The starting design was a nanobody that sat against the strands of PA4608, a cyclic diguanosine monophosphate-binding protein from Pseudomonas aeruginosa, reaching it with all three CDR loops and some framework. Nothing was tested at the bench: the structures and effects on binding were all computed predictions.

The target sequence was: MSDQHDERRRFHRIAFDADSEILQGERRWEVLLHDVSLHGILVGQPQDWNGDPQRPFEARLYLGLDVLIRMEISLAWARDGLLGFECQHIDLDSISHLRRLVELNLGDEELLERELALLVSAHDD

The nanobody began as: QLQLVESGGGLVQAGGSMRLSCAASRNVIDGLQGWHRQAPGKQRELVAKIVFKRTYLADSVKGRFTISRDNTKNTVYLQMNSLKVEDTAVYYCAALDSDENRTYWGQGTQVTVSS

A model of the two together, with the target as the first chain:
Amino acid sequence: MSDQHDERRRFHRIAFDADSEILQGERRWEVLLHDVSLHGILVGQPQDWNGDPQRPFEARLYLGLDVLIRMEISLAWARDGLLGFECQHIDLDSISHLRRLVELNLGDEELLERELALLVSAHDD
Amino acid sequence: QLQLVESGGGLVQAGGSMRLSCAASRNVIDGLQGWHRQAPGKQRELVAKIVFKRTYLADSVKGRFTISRDNTKNTVYLQMNSLKVEDTAVYYCAALDSDENRTYWGQGTQVTVSS
Repeated sequence: MSDQHDERRRFHRIAFDADSEILQGERRWEVLLHDVSLHGILVGQPQDWNGDPQRPFEARLYLGLDVLIRMEISLAWARDGLLGFECQHIDLDSISHLRRLVELNLGDEELLERELALLVSAHDD
Repeated sequence: QLQLVESGGGLVQAGGSMRLSCAASRNVIDGLQGWHRQAPGKQRELVAKIVFKRTYLADSVKGRFTISRDNTKNTVYLQMNSLKVEDTAVYYCAALDSDENRTYWGQGTQVTVSS
């Protein structure tokens, strides 16, 4: 019971260094990735930032030796030179890569599996 | 569709140098490009990659290999110095098309380092 998919669930953000970009239409911005989680990303605001907050963006994270994570994201907030994005959609290949990344950094595989299960069950929206 | 053509492989003595080239049929400037290698009976491994303006080299080749890209020629180069017998492998150029999330591979070029 106490180890169930319960109300104490927390989404972990992981600090790591990855080559990252944000796209909107034909616009692209190389960004400094600060944190990533199954539900969003935190990046440094690029110098020429002029993204339209009313339209979706795509994040592309180039990880490890040859891994790409793609997320459809929306701008949730902007402050203090940072942009916080919420993940709206992420494909199965990208989920698998992100799961492995979070597993290697958290060391808590049971928490990771609960977070992934929540994300997969929300994909039908 | 993306085509990658490797050139520059061959036979070289240990301690020697060799430069591989990988020409792409279209621009992949913002994608991930790199070199992989596969020795007989072993899994394919990444040797070097370049994405945006940043490069990575596998620990086994750091200090000996260099990767560079000429975006005006859609070509990626692998300069291999101080070659060792354990560098013997088929070297494959690869490019990740980020829009398709699909990796394209060249045909492979054999590098043989003799002692």

Numbering ran sequentially along each chain, without an antibody scheme. The binder's Leu32, Val51, Phe52 and Leu96 gathered around target Tyr62, while its framework Leu46 rested on target Leu65. Around this core, binder Asp30, Arg54 and Asp99 formed salt bridges with target Arg28, Asp19 and Arg60, respectively. Each candidate was compared with its parent, the best design up to that point.

We begin in CDR1 with p.Leu32Trp, whose predicted effect was negative. Leucine had lain against target Tyr62; with tryptophan, the binder could not be placed reliably. The indole was probably too bulky for that space, and leucine stayed.

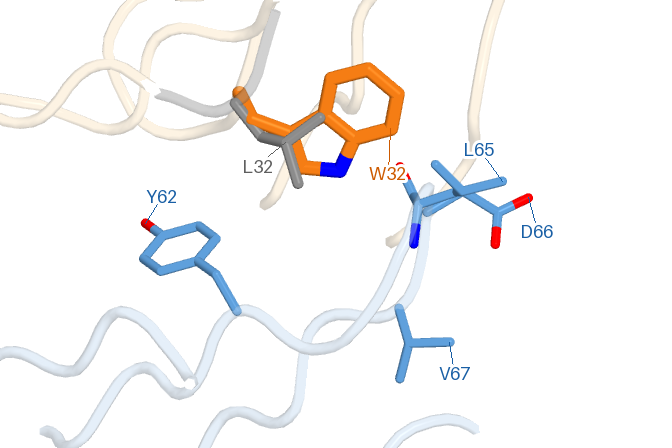
Here p.Leu32Trp appears with the old side chain gray, the new one orange, and target Tyr62, Leu65, Asp66 and Val67 blue. Throughout, dashed lines are the polar contacts of just the one model drawn; a bond that most other predictions lack is treated as absent in the text.

With p.Ser98Gly in CDR3, predicted affinity rose. Serine had touched target Arg60 and hydrogen-bonded to target Tyr62. Glycine kept only the backbone hydrogen bond to target Arg70, and binder Leu96 lost contact with Tyr62. These losses did not explain the gain, though glycine may have let the loop relax. This candidate became the parent.

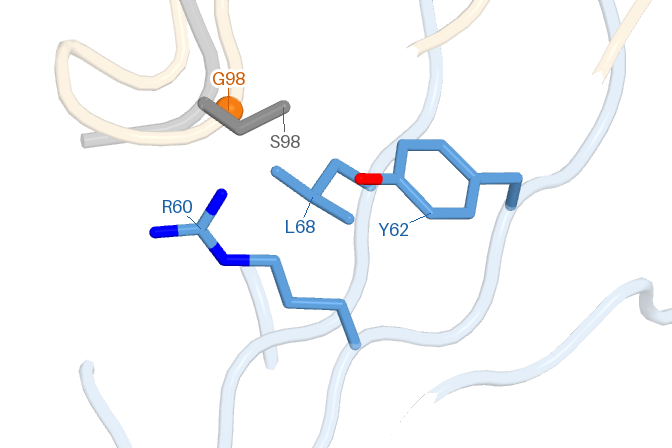
The p.Ser98Gly site is shown with target Arg60, Tyr62 and Leu68.

The CDR2 mutation p.Lys49Val made the modelled interaction much weaker. In the parent, lysine only grazed the target's Leu63, Gly64 and Leu65, yet valine left no dependable binding position. Such light contacts could not account for so large a loss. Lysine was retained.

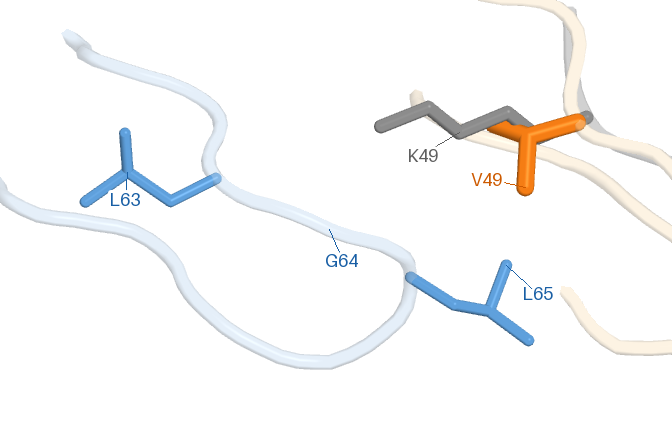
Target Leu63, Gly64 and Leu65 are drawn beside p.Lys49Val.

The next candidate paired p.Phe52Tyr in CDR2 with p.Asn101Ala in CDR3, and predicted affinity fell. Phenylalanine had covered target Asp19, Ser20, Glu21, Glu30 and Tyr62, while asparagine had leaned on target Leu68 and Arg70. The new complex was too uncertain to read. The added hydroxyl may have fitted poorly, but this candidate alone could not separate the mutations.

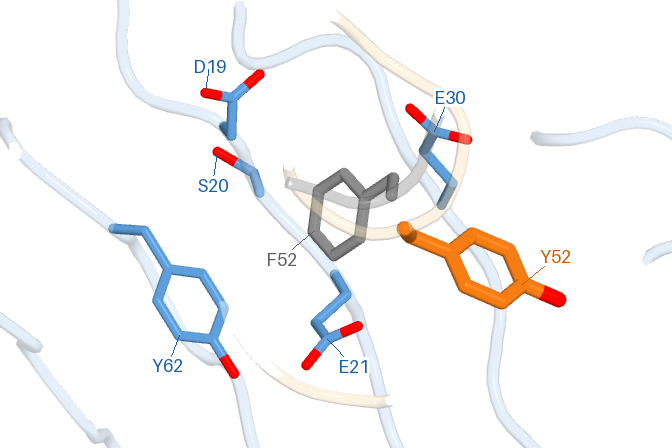
This view shows p.Phe52Tyr with target Asp19, Ser20, Glu21, Glu30 and Tyr62.

Combining p.Phe52Lys with p.Gly98Gln had a strongly negative predicted effect. The parent had offered a broad aromatic contact and a glycine whose backbone bonded to target Arg70; this candidate found no convincing arrangement. Losing the ring, restricting the loop, or both could have been responsible, and neither mutation was kept.

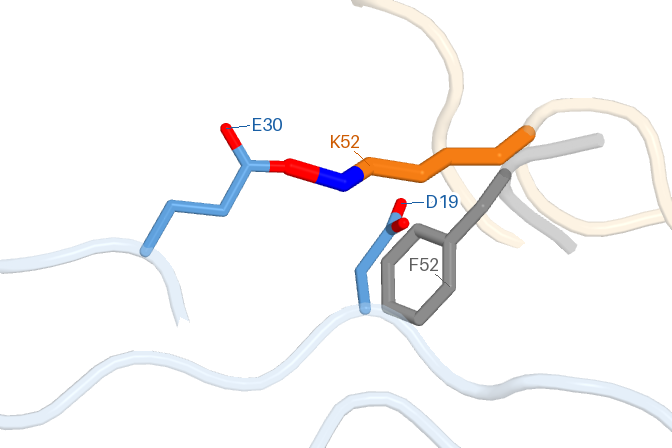
With the old binder laid onto the new pose, p.Phe52Lys appears alongside target Asp19 and Glu30.

For p.Lys53Ala in CDR2, the modelled interaction got weaker. Lysine had merely brushed target Glu30, and alanine made no lasting contact. Binder Arg54 gained a salt bridge to Glu30, and binder Lys49 a hydrogen bond to the backbone of target Leu65. However, the binder's Leu32 and His36 left Leu65, and its Leu96 left target Asp66. The lost packing apparently outweighed the polar gains, so the parent stood.

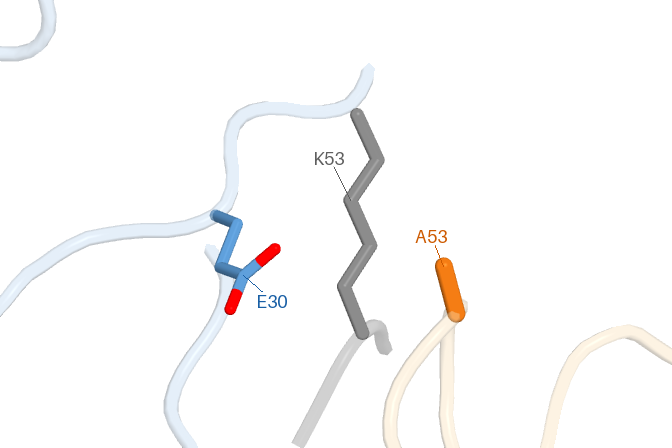
The mutation p.Lys53Ala is drawn with target Glu30.

Next door, p.Arg54Asn left predicted affinity about unchanged. The salt bridge to target Asp19 gave way to a hydrogen bond and close contact with the same residue, suggesting that a neutral polar partner sufficed. The parent kept arginine.

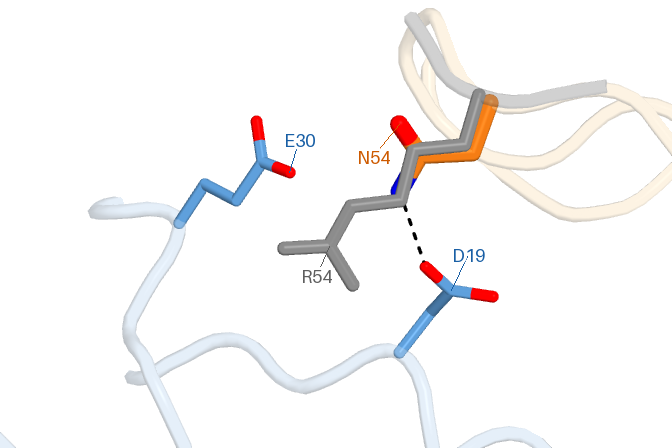
Target Asp19 and Glu30 accompany p.Arg54Asn.

In CDR3, p.Asn101Phe together with p.Thr103Tyr sent predicted affinity sharply down. Asparagine had met target Leu68 and Arg70, and threonine target Asp66. With both rings present, the binder's placement became unreliable. Crowding was plausible, although neither mutation could be singled out.

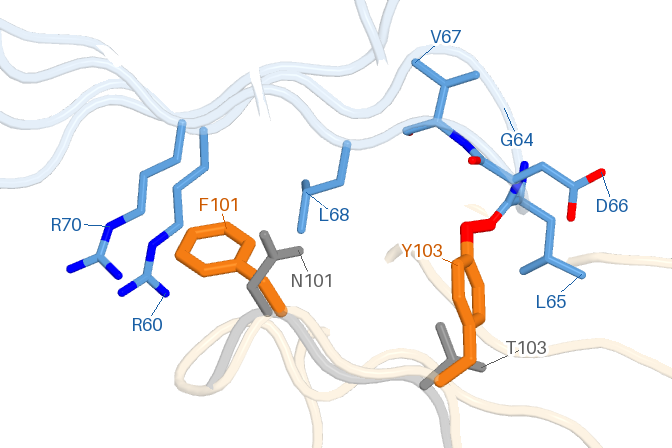
Both p.Asn101Phe and p.Thr103Tyr appear with target residues including Asp66, Leu68 and Arg70.

When p.Asp99Glu accompanied p.Asn101Phe, the predicted effect was strongly negative. The CDR3 aspartate had joined a salt bridge to target Arg60 with a backbone hydrogen bond to target Arg70, and no trustworthy complex emerged after the changes. Suspicion fell on Phe101, shared with the previous candidate, but it was never tried alone, and the longer acid might also have disturbed the geometry.

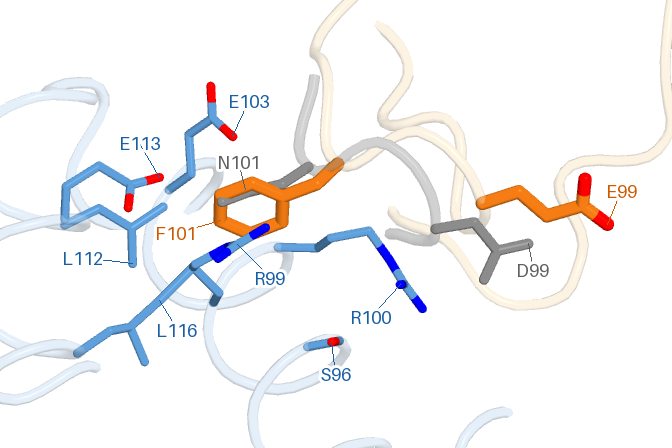
With the old binder laid onto the new pose, p.Asp99Glu and p.Asn101Phe appear with target residues including Arg99, Arg100 and Glu103.

Back in CDR1, p.Asp30Asn and p.Leu32Val made the modelled interaction much stronger. Asparagine stayed against target Arg28, exchanging the salt bridge for a hydrogen bond. Valine held target Tyr62 and Leu65 but released Gly64. Elsewhere, binder Leu96 gained contact with Tyr62 and Leu65, binder Arg54 bridged to target Glu30, and binder Val51 left Tyr62. A smaller residue 32 may have let the core settle, consistent with the tryptophan result, but the credit belonged to the pair. Both entered the new parent.

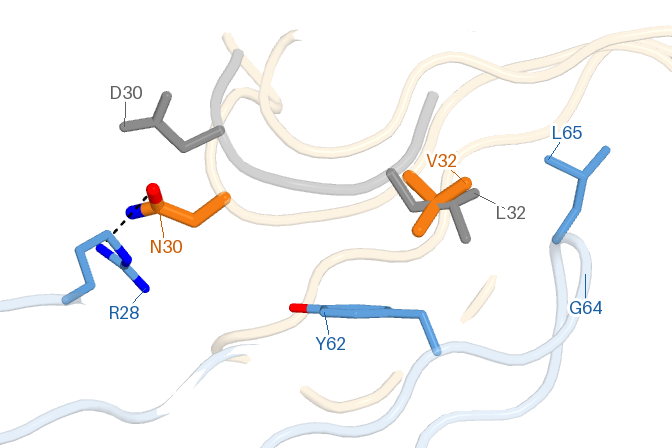
Target Arg28, Tyr62, Gly64 and Leu65 are shown around p.Asp30Asn and p.Leu32Val.

Predicted affinity fell steeply with p.Asn30Tyr in CDR1 and p.Leu96Phe in CDR3. Tyrosine still touched target Arg28 but lacked the hydrogen bond, while phenylalanine kept leucine's partners except target Val67. Despite new contacts elsewhere, binder Val32 lost target Tyr62, binder Leu46 lost target Leu65, and binder Lys49 lost a salt bridge to target Asp19. One or both rings seemed to have unsettled the fit, and the pair was dropped.

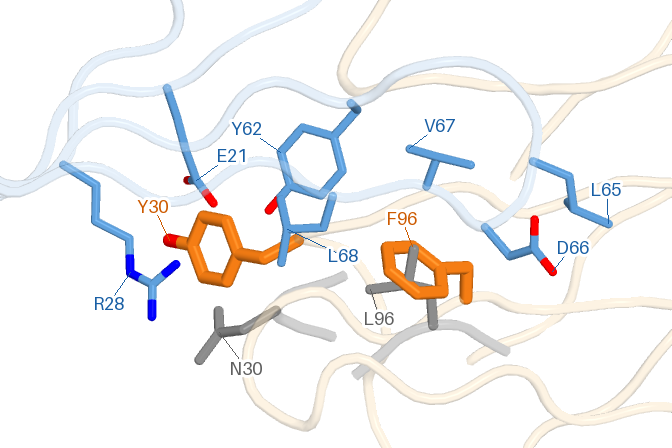
This view places p.Asn30Tyr and p.Leu96Phe among target residues including Arg28, Tyr62, Leu65 and Val67.

The single mutation p.Phe52Asn greatly weakened the modelled interaction. Asparagine abandoned the whole patch that the ring had covered and touched only target Arg28. The salt bridge from binder Arg54 to target Glu30 also vanished, and new backbone hydrogen bonds did not compensate. Alongside the tyrosine and lysine candidates, this suggested a preference for a nonpolar ring here.

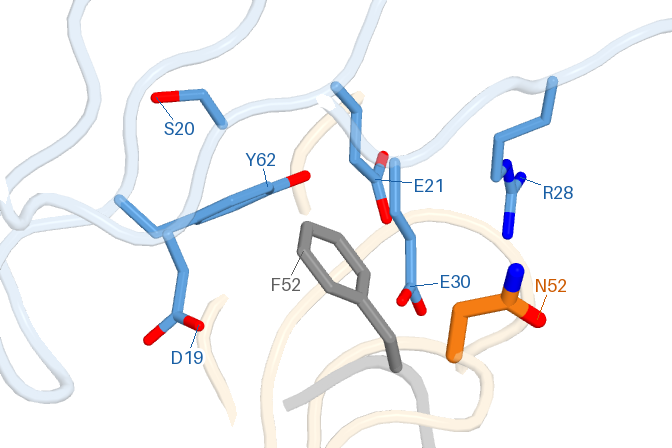
Here p.Phe52Asn is shown with target Asp19, Ser20, Glu21, Arg28, Glu30 and Tyr62.

At the adjacent CDR2 position, p.Val51Phe had a positive predicted effect. Valine had reached only target Asp19; phenylalanine also spread over Ser20, Glu21, Glu30 and Tyr62. Binder Phe52 gave up Asp19, Ser20 and Tyr62, so the rings now shared the patch. Their flat faces probably suited it because even acidic side chains offer nonpolar carbons to lie against. This mutation was carried forward.

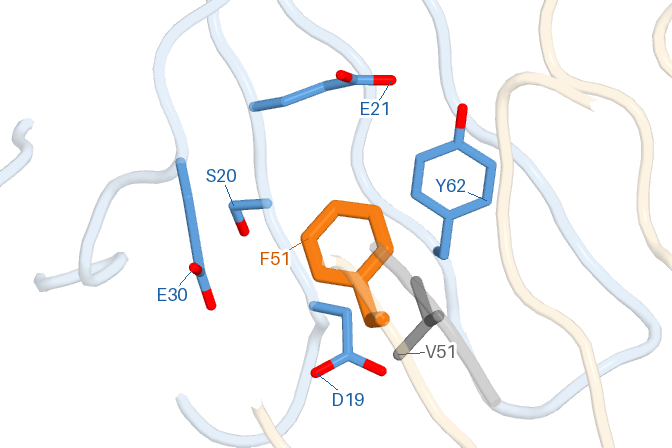
Target Asp19, Ser20, Glu21, Glu30 and Tyr62 are drawn around p.Val51Phe.

On its own, p.Asn101Ala had a roughly neutral predicted effect. Alanine only skimmed target Leu68 and Arg70, where asparagine had rested, while binder Lys49 gained a salt bridge to target Asp17 and contact with target Leu65. Asparagine was kept but looked dispensable. That pointed toward p.Phe52Tyr as the liability in the earlier pair, although the parent had since changed.

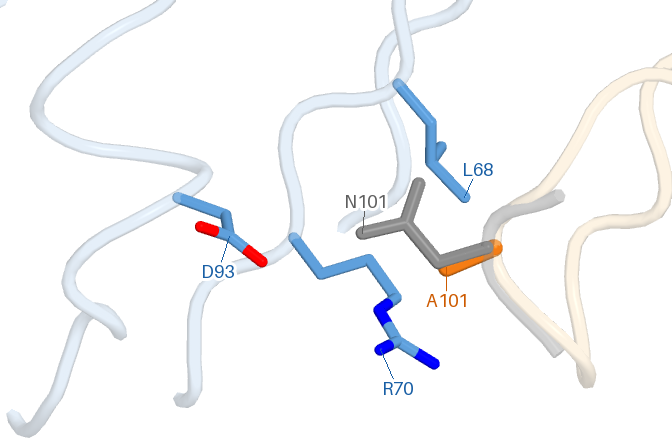
The p.Asn101Ala site appears with target Leu68, Arg70 and Asp93.

With p.Leu96Arg, the modelled interaction became far weaker. Leucine had spanned target Tyr62 and the stretch from Leu65 to Leu68; arginine retained only Tyr62 and Leu68. Binder Asp99 lost its backbone bond to target Arg70, and binder Asn101 traded packing for hydrogen bonds. A long, charged side chain probably fitted this largely hydrophobic site poorly, and leucine stayed.

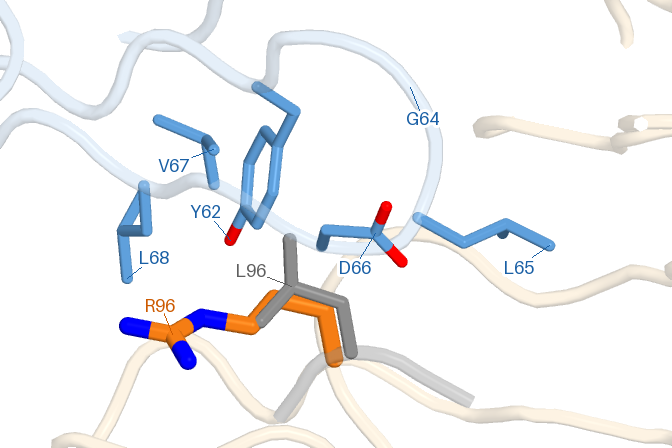
Target Tyr62 and Gly64 through Leu68 are shown with p.Leu96Arg.

The best design overall carried p.Asp30Asn, p.Leu32Val, p.Val51Phe and p.Ser98Gly. Its predicted affinity was far above that of the start, and its interface was modelled with confidence.

Its sequence was: QLQLVESGGGLVQAGGSMRLSCAASRNVINGVQGWHRQAPGKQRELVAKIFFKRTYLADSVKGRFTISRDNTKNTVYLQMNSLKVEDTAVYYCAALDGDENRTYWGQGTQVTVSS

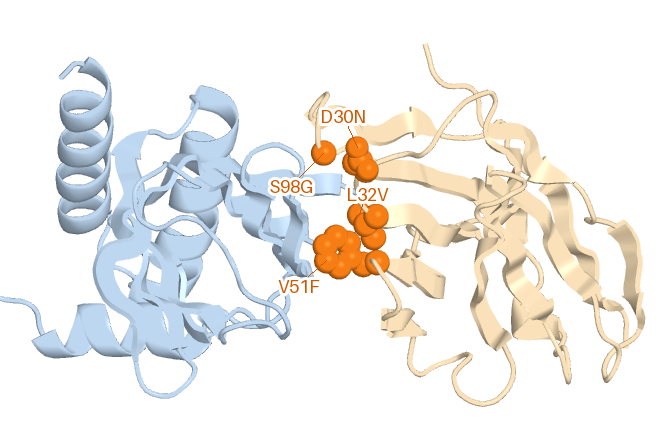
The whole final complex shows the target in pale blue, the binder in pale orange, and side chains changed from the start as orange spheres.

So what did this target want? The predictions favored modest aliphatic side chains, binder Val32 and Leu96, against target Tyr62 and Leu65, with the binder's His36, Leu46 and Ala94 also surrounding Leu65. They favored phenylalanines at binder positions 51 and 52 over target Glu21 and Glu30. In CDR3, they favored Gly98 and Asp99, whose backbones bonded to target Arg70 while the acid paired with target Arg28 and Arg60.

Around that core, the favored binder kept Asn30 against target Arg28, Lys49 bridging to target Asp19, and Lys53, while asparagine at 54 and alanine at 101 were tolerated. The predictions argued against tryptophan at binder position 32, valine at 49, polar replacements at 52, alanine at 53 and arginine at 96. Aromatic rings at 30, 96, 101 and 103 also looked worth avoiding, though that evidence came only from paired mutations.